# Designing a minibinder for the exodeoxyribonuclease VII small subunit

Our starting design is a three-helix minibinder of 91 residues, set against the exodeoxyribonuclease VII small subunit from Williamsoniiplasma. Its long first helix runs along the target's helices and supplies most of the contacts. Every structure and binding effect here is a computational prediction, not something measured at the bench.

Target sequence: MNQEKTYNQLIEEIMGGLNKLSNSEINMDEAIALFEGNLQKINAAKKALEDYKGKVVKVLADNKIAEFEV

Starting design: SIEELVDLFDFAKGQEKPLVNQILRAIRQNLEVISDFVDSREDLSEEEKEELKRDFSEIIEAKEEDILAEEQKSEWDEEFEEILEELEEEN

Predicted structure:
Amino acid sequence: MNQEKTYNQLIEEIMGGLNKLSNSEINMDEAIALFEGNLQKINAAKKALEDYKGKVVKVLADNKIAEFEV
Amino acid sequence: SIEELVDLFDFAKGQEKPLVNQILRAIRQNLEVISDFVDSREDLSEEEKEELKRDFSEIIEAKEEDILAEEQKSEWDEEFEEILEELEEEN
């Protein structure tokens, strides 16, 4: 199982894939694999952003509940 | 304090737009670069190049549309209101 990647790590990998796609020394199969791989990483980056939003909401909820605890 | 929580919410909300724009740029670049690669192929006819570019474009446009639709929503305001409602119910 792959380790969970951060948003920044995913962006770096996407940029790396874009750079490899720009090289003239790859074949069509490699290009399609890089394109598909970038789409998967874009999806993962979007999910990482959604997870970030959920963590912020949880921090807000936890701090408000803690303020009212006796 | 409530003021500190609101400040944290506002800061986090302000960070989302640049990150979404970065994803949108990456999506557009992925299409541009694969399209340029397809155009550079000497083993493809012009008809084959156009068909491949159309297929890639359809995939990218669908993804871009989904992300743009989500950007127009005010999810942060909705989630914040849900937190306030939960706290009011507990009081």
């Amino acid at each position: 199982m792959n380790q969970e990647k951060t948003y920044n790590q995913l962006i770096e990998e996407i940029m790396g894939g874009l750079n490899k796609l720009s090289n003239s020394e790859i074949n069509m199969d490699e290009a399609i694999a890089l394109f598909e791989g970038n789409l998967q990483k874009i999806n993962a980056a979007k999910k990482a952003l959604e997870d970030y939003k959920g963590k912020v909401v949880k921090v807000l909820a936890d701090n408000k509940i803690a303020e009212f605890e006796v | 304090s409530i003021e500190e929580l609101v400040d944290l919410f506002d800061f986090a909300k302000g960070q989302e737009k640049p990150l979404v724009n970065q994803i949108l740029r990456a999506i557009r670049q992925n299409l541009e670069v694969i399209s340029d690669f397809v155009d550079s192929r000497e083993d493809l006819s012009e008809e084959e190049k156009e068909e491949l570019k159309r297929d890639f474009s359809e995939i990218i446009e669908a993804k871009e549309e989904d992300i743009l639709a989500e950007e127009q929503k005010s999810e942060w305001d909705e989630e914040f209101e849900e937190i306030l409602e939960e706290l009011e119910e507990e009081n």

Binder helix 1 reaches from the target's Lys64 to its Met28. Helix 2 passes the target's Phe35, Asn43 and Lys46, and helix 3 covers its Lys53, Val57 and Lys64. Each new design is compared with the best so far, the parent sequence. Swapped residues always belong to the binder, and the partners they touch belong to the target.

## Helices 2 and 3 and their neighbors

We begin with Lys63→Glu, where the lysine hydrogen-bonds to the target's Asn43. The swap is computed to be neutral. Glutamate only grazes Ile42 and Asn43, so that bond appears dispensable.

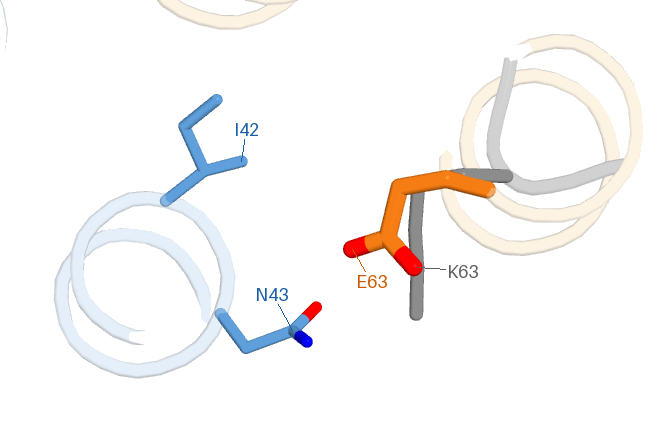
Lys63→Glu beside the target's Ile42 and Asn43, with the old side chain gray, the new one orange and target residues blue. The close-ups each come from a single predicted structure, whose polar contacts are dashed; some don't hold up in repeat predictions, and the text doesn't count them.

Now take Ile27→Asp/Ile60→Leu/Glu75→Arg. The isoleucines rest on the target's Ile42 and Phe35, respectively, and Glu75 forms a salt bridge with its Lys53. This combination is computed to be unfavorable. Asp27 puts a charge against hydrophobic Ile42, while Leu60 and Arg75 lose steady contact. Any of these could be costly.

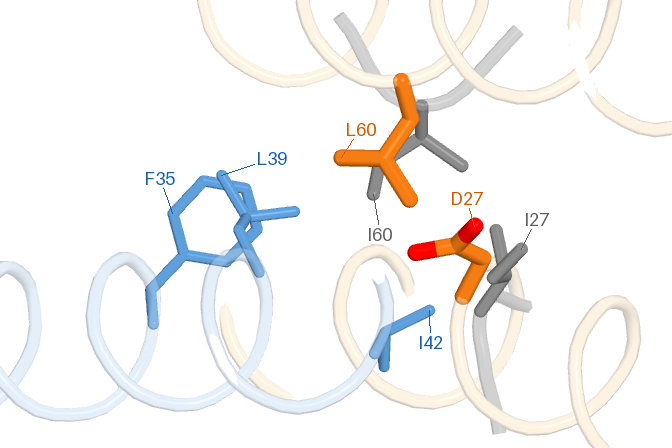
Ile27→Asp/Ile60→Leu near the target's Phe35, Leu39 and Ile42.

Leu87→Phe changes a residue lying against the target's Lys64. The computed effect is negligible. The ring keeps that partner, and its extra bulk seems to add little.

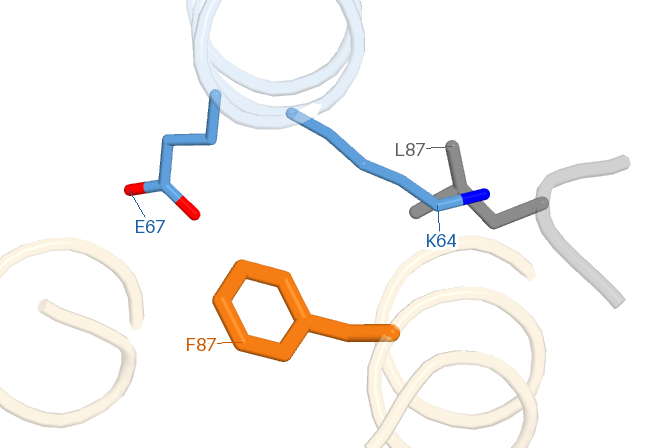
Leu87→Phe near the target's Lys64 and Glu67, with the old binder laid onto the new pose.

## Along helix 1

Consider Glu4→Arg/Ile23→Leu/Asp36→Asn/Lys63→Glu. Ile23 sits against the target's Tyr7, Ala45 and Lys46, Lys63 bonds to Asn43, and the other two have no steady partner. The set is computed to be favorable and becomes the parent sequence. Leu23 keeps the same partners, Arg4 and Asn36 make no lasting contact, and Glu63 only brushes the surface. Leucine may suit the helix better, but the contacts do not explain the gain.

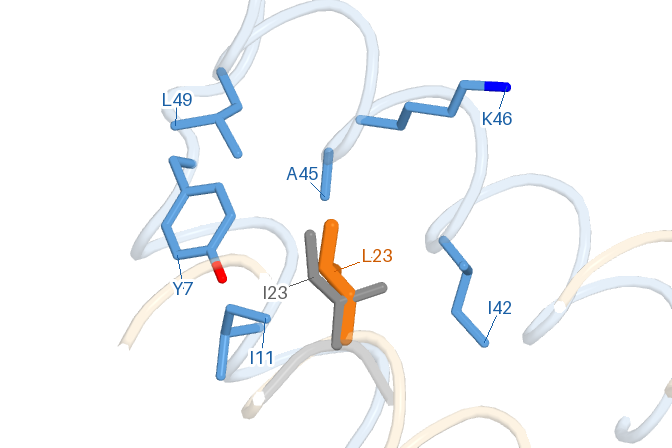
Ile23→Leu among the target's Tyr7, Ile11, Ile42, Ala45, Lys46 and Leu49.

Next comes Val33→Ile/Ile34→Asn/Phe56→Ile/Glu79→Gln. Val33 touches the target's Leu21, Ile34 its Leu21, Ala31 and Phe35, Phe56 its Phe35, and Glu79 its Val57. The design is computed to be on a par with the parent sequence. Asn34 retains only Phe35, but Ile33 adds Leu18, perhaps compensating. Ile56 and Gln79 keep their partners.

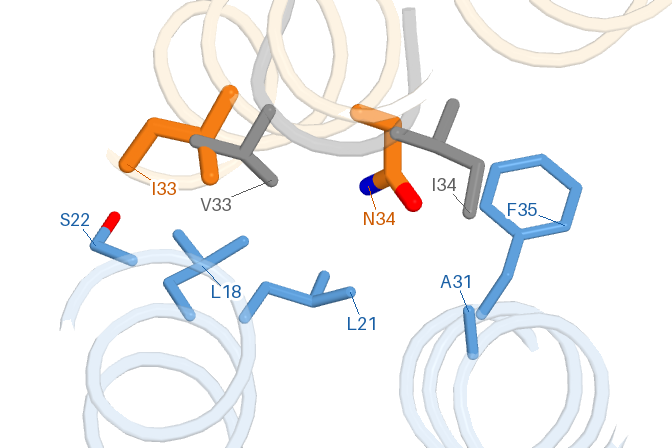
Val33→Ile/Ile34→Asn near the target's Leu18, Leu21, Ser22, Ala31 and Phe35.

Ala26→Asn/Ile34→Gln/Phe37→Ser/Glu79→Met revisits positions 34 and 79. It also changes Ala26, which skims the target's Ile14, Met15, Leu18 and Ile42, and Phe37, which covers its Ile26, Met28 and Ala31. The result is computed to be strongly unfavorable, and the complex can no longer be modelled with confidence. Putting three polar side chains against hydrophobic surface is a plausible cause. Since position 34 has just tolerated asparagine, polarity there is unlikely to be the whole story.

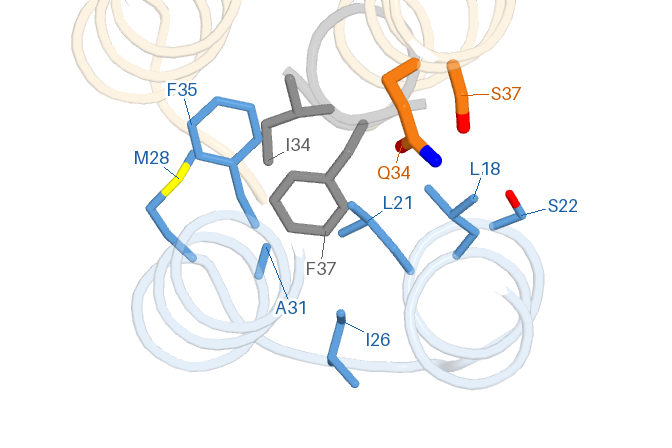
Ile34→Gln/Phe37→Ser, laid onto the earlier pose, near the target's Leu21, Ile26, Met28, Ala31 and Phe35.

In Glu16→Leu/Ala26→Leu/Lys73→Asp, we change that same alanine, a glutamate salt-bridged to the target's Lys53, and a loop lysine with no steady partner. Together the swaps are computed to be favorable, and we carry all three forward. Leu16 nestles against Leu49, Tyr52 and Lys53, Leu26 reaches Ile11 and Ile14, and Asp73 stays free. Burying more hydrophobic surface probably outweighs the lost salt bridge, though we cannot credit either leucine alone.

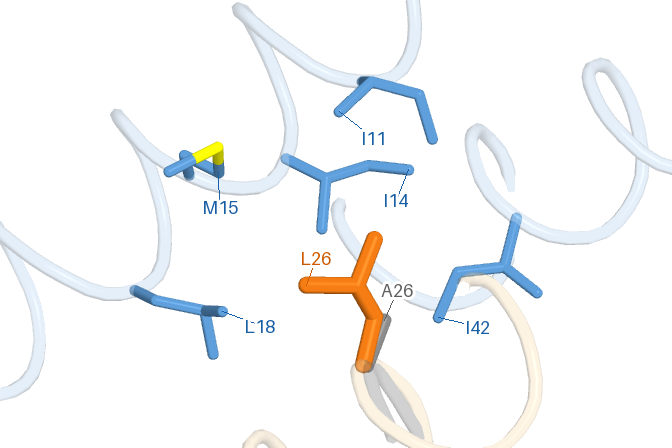
Ala26→Leu near the target's Ile11, Ile14, Met15, Leu18 and Ile42.

Our next design is Leu5→Arg/Leu23→Asn/Gln29→Met/Ile83→Leu. Leu5 contacts the target's Asn63 and Lys64, Leu23 its Tyr7, Ala45 and Lys46, Gln29 its Leu18, and Ile83 its Ala61. This one is computed to be unfavorable. Arg5 meets Leu60 and hydrogen-bonds to Asn63, and Met29 and Leu83 keep their partners, but Asn23 makes only glancing contact. The lost packing at position 23 is the likeliest cost.

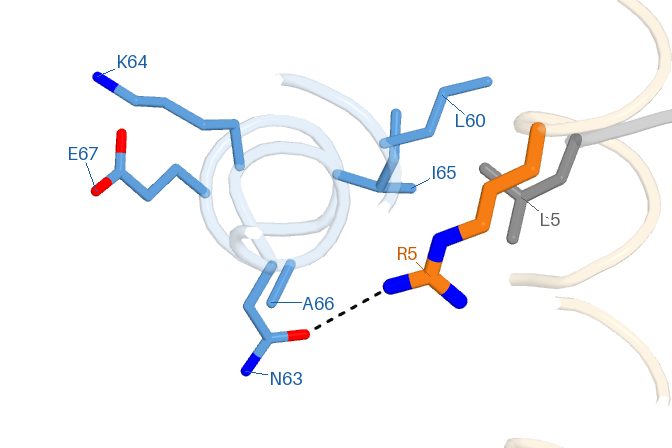
Leu5→Arg near the target's Leu60, Asn63, Lys64 and Glu67.

What about Ala12→Asn/Val33→Glu/Leu87→Ile? These residues touch the target's Val56, its Leu21, and its Lys64 and Phe68, respectively. The computed outcome is essentially unchanged. Asn12 hydrogen-bonds to Tyr52 and Glu33 to Ser22, while Ile87 loses Phe68. The new bonds may merely repay the cost of taking polar groups out of water.

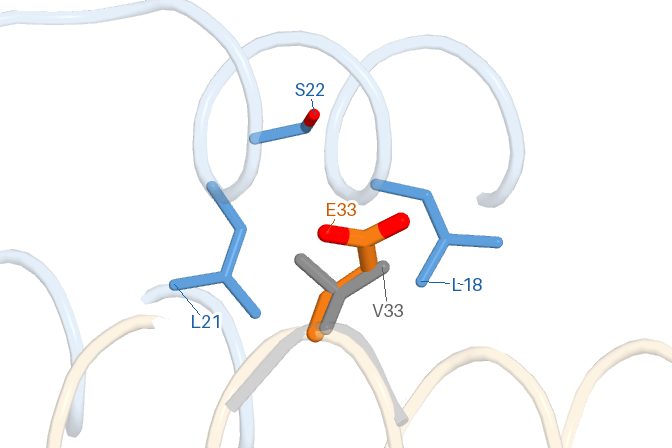
Val33→Glu beside the target's Leu18, Leu21 and Ser22.

## Around the target's Lys46 and Leu49

Asp66→Glu lengthens a side chain that only just reaches the target's Lys46. It is computed to be neutral. A salt bridge to Lys46 does form, but such pairs often gain little when they compete with water.

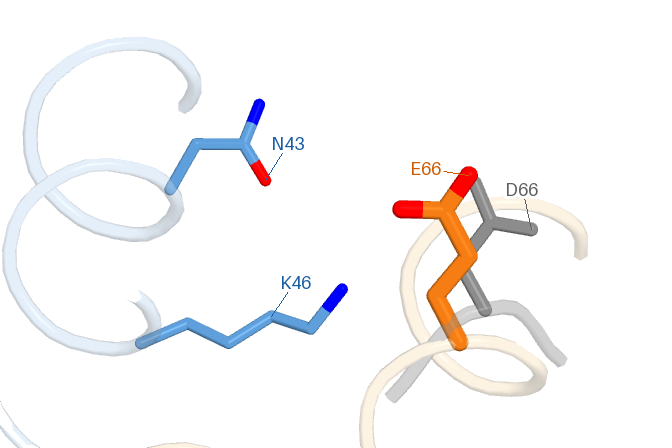
Asp66→Glu near the target's Asn43 and Lys46.

With Leu16→Trp/Leu26→Glu/Leu87→Ile, we replace the leucine on the target's Leu49, Tyr52 and Lys53, the one on Ile11 and Ile14, and the one on Lys64 and Phe68. The trio is computed to be unfavorable. Trp16 bonds to the backbone of Leu49 but packs only against Tyr52, and Glu26 scarcely meets its hydrophobic neighbors. Ile87 keeps its partners, so suspicion falls on the other two swaps.

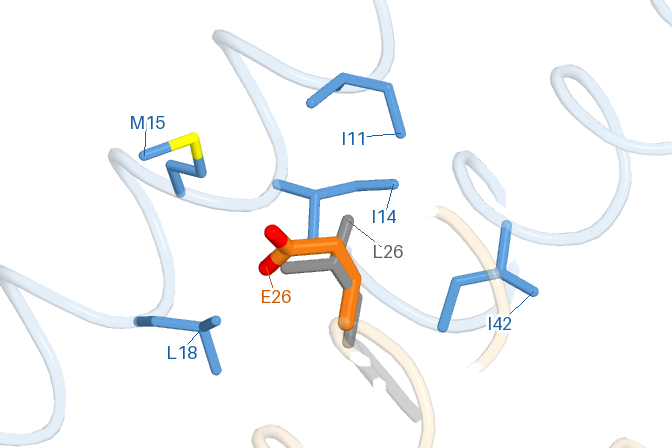
Leu26→Glu near the target's Ile11, Ile14, Met15 and Leu18.

Now look at Glu70→Ile. The glutamate lies against the target's Lys46 and Glu50, close to the latter's negative charge, and makes a backbone hydrogen bond to Lys53. On its own, this swap is computed to be favorable, and it joins the parent sequence. Isoleucine keeps the backbone bond and leans on Lys46 and Leu49, while the binder's Asp66 now pairs with Lys46. Relieving repulsion and adding hydrophobic contact probably both help.

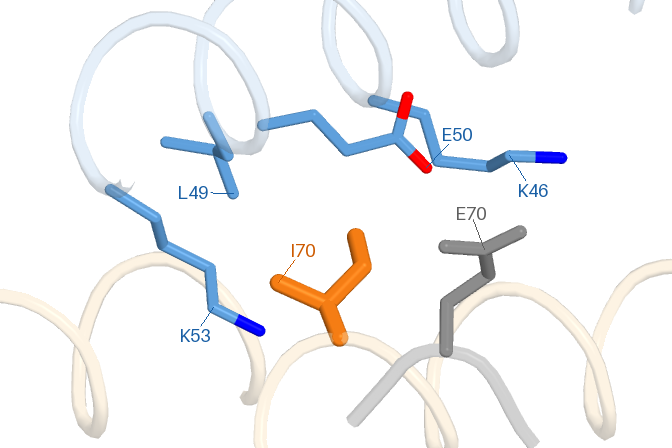
Glu70→Ile among the target's Lys46, Leu49, Glu50 and Lys53.

## The Phe35 and Tyr52 patches

In Gln15→Thr/Asn30→Thr/Glu90→Asn, the glutamine grazes the target's Tyr52 and the glutamate touches its Phe68. Asn30 contacts Leu18, Phe35 and Asn38, hydrogen-bonding to Asn38 and the Phe35 backbone. The design is computed to be neutral. Thr15 settles onto Tyr52, and Asn90 stays on Phe68. Thr30 retains the Phe35 packing and the Asn38 bond, which may be enough.

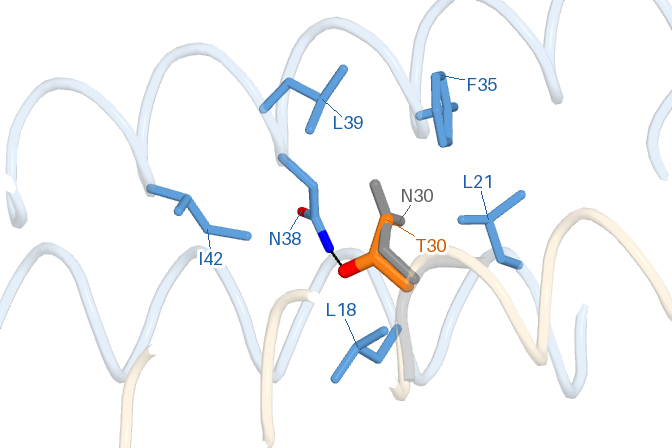
Asn30→Thr near the target's Leu18, Phe35 and Asn38.

We turn to Leu16→Val/Leu31→Tyr/Asp66→Asn. Leu16 spans the target's Leu49, Tyr52 and Lys53, Leu31 brushes its Phe35, and Asp66 pairs with its Lys46. These swaps are computed to be unfavorable. Val16 reaches only Tyr52, Tyr31 remains marginal, and Asn66 cannot form the salt bridge. Poorer filling at position 16 is a likely contributor.

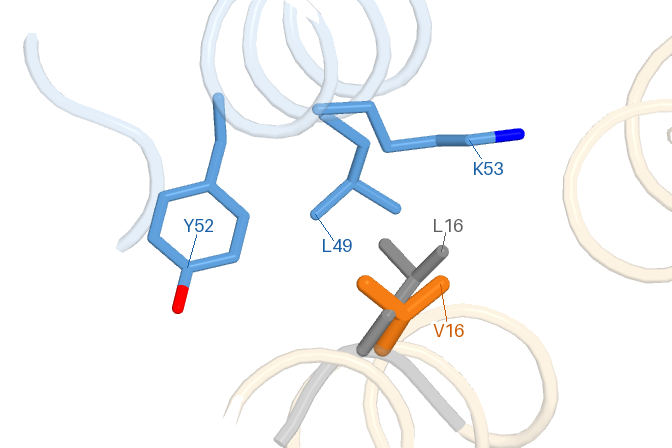
Leu16→Val beside the target's Leu49, Tyr52 and Lys53.

Leu16→Arg/Phe56→Tyr/Glu63→Arg/Glu86→Asp alters that leucine again. Phe56 rests on the target's Phe35, Glu63 skims its Leu39, Asn43 and Lys46, and Glu86 pairs with its Lys64. Here the computed effect is unfavorable. Tyr56 and Asp86 preserve their interactions and Arg63 stays peripheral, but Arg16 loses steady contact. Vacating that patch seems the main cost, though the binder's Asp66 and Ile70 also lose polar bonds.

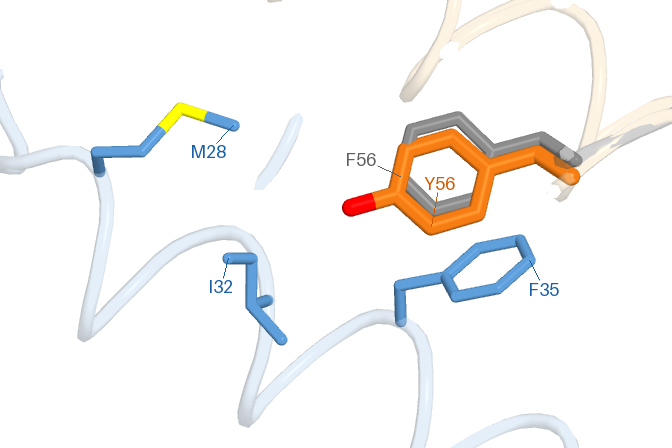
Phe56→Tyr near the target's Met28, Ile32 and Phe35.

We try Asp66→Glu in this parent sequence, where the aspartate already touches the target's Lys46 and pairs with it. The swap is computed to make no real difference. Glutamate keeps the salt bridge, suggesting that either length serves.

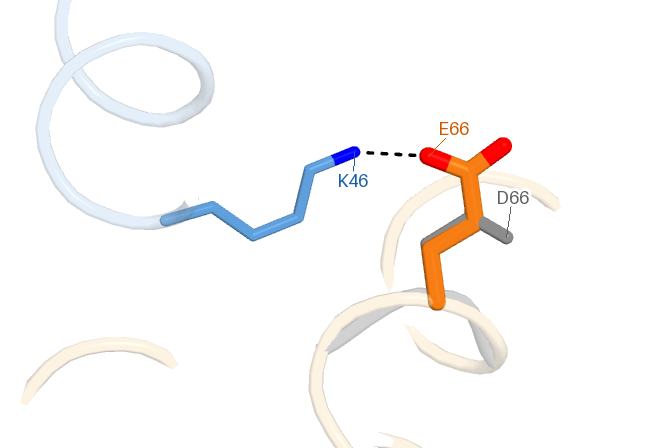
Asp66→Glu beside the target's Lys46.

Gln29→Leu/Asn30→Thr/Glu63→His/Asp66→Glu combines changes on two helices. Gln29 touches the target's Leu18, Asn30 bonds to its Phe35 backbone and Asn38, Glu63 lies loosely by its Asn43, and Asp66 pairs with its Lys46. The set is computed to be neutral. Leu29 and Glu66 keep their partners, Thr30 again holds Phe35 and Asn38, and His63 bonds to Asn43. These positions appear to allow some latitude.

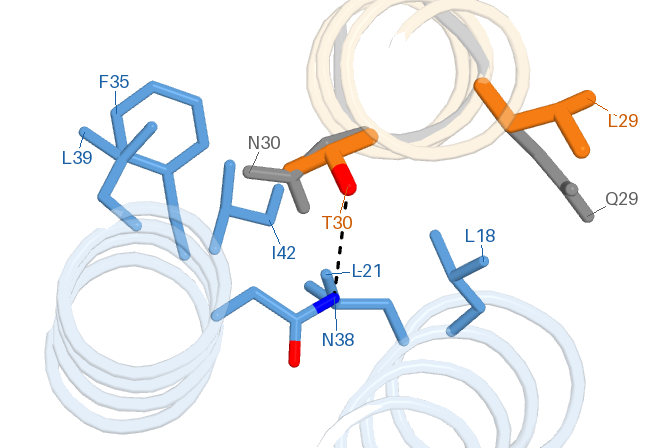
Gln29→Leu/Asn30→Thr near the target's Leu18, Phe35 and Asn38.

## The whole interface

The best design carries Glu4→Arg/Glu16→Leu/Ile23→Leu/Ala26→Leu/Asp36→Asn/Lys63→Glu/Glu70→Ile/Lys73→Asp. Relative to the start, it is computed to be strongly favorable, with a confidently predicted interface.

Final sequence: SIERLVDLFDFAKGQLKPLVNQLLRLIRQNLEVISNFVDSREDLSEEEKEELKRDFSEIIEAEEEDILAIEQDSEWDEEFEEILEELEEEN

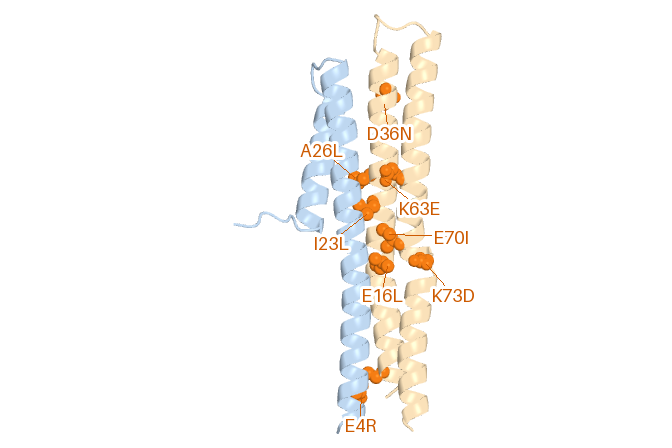
The final complex, with the target pale blue, the binder pale orange and side chains that differ from the start as orange spheres.

So what does this target want? The predictions favor hydrophobic side chains along helix 1: leucine at binder position 16 against the target's Leu49 and Tyr52, at 23 against its Tyr7 and Ala45, and at 26 against its Ile11 and Ile14. These preferences are inferred from grouped swaps. The cleanest evidence is for isoleucine at binder position 70, beside the target's Lys46 and Leu49.

The favored design also keeps binder Ile27 on the target's Ile42, Phe37 on its Met28 patch, and Ile34, Phe56 and Ile60 around its Phe35. Asparagine or threonine at binder position 30 can bond to the target's Asn38, and either acid at 66 can pair with its Lys46.

The predictions argue against polar or charged side chains at binder positions 23, 26, 27 and 37, against valine, tryptophan or arginine in place of Leu16, and against an acid at 70 near the target's Glu50. Extra polar bonds at the edges bring little computed benefit, so give priority to covering the hydrophobic patches with side chains that fit.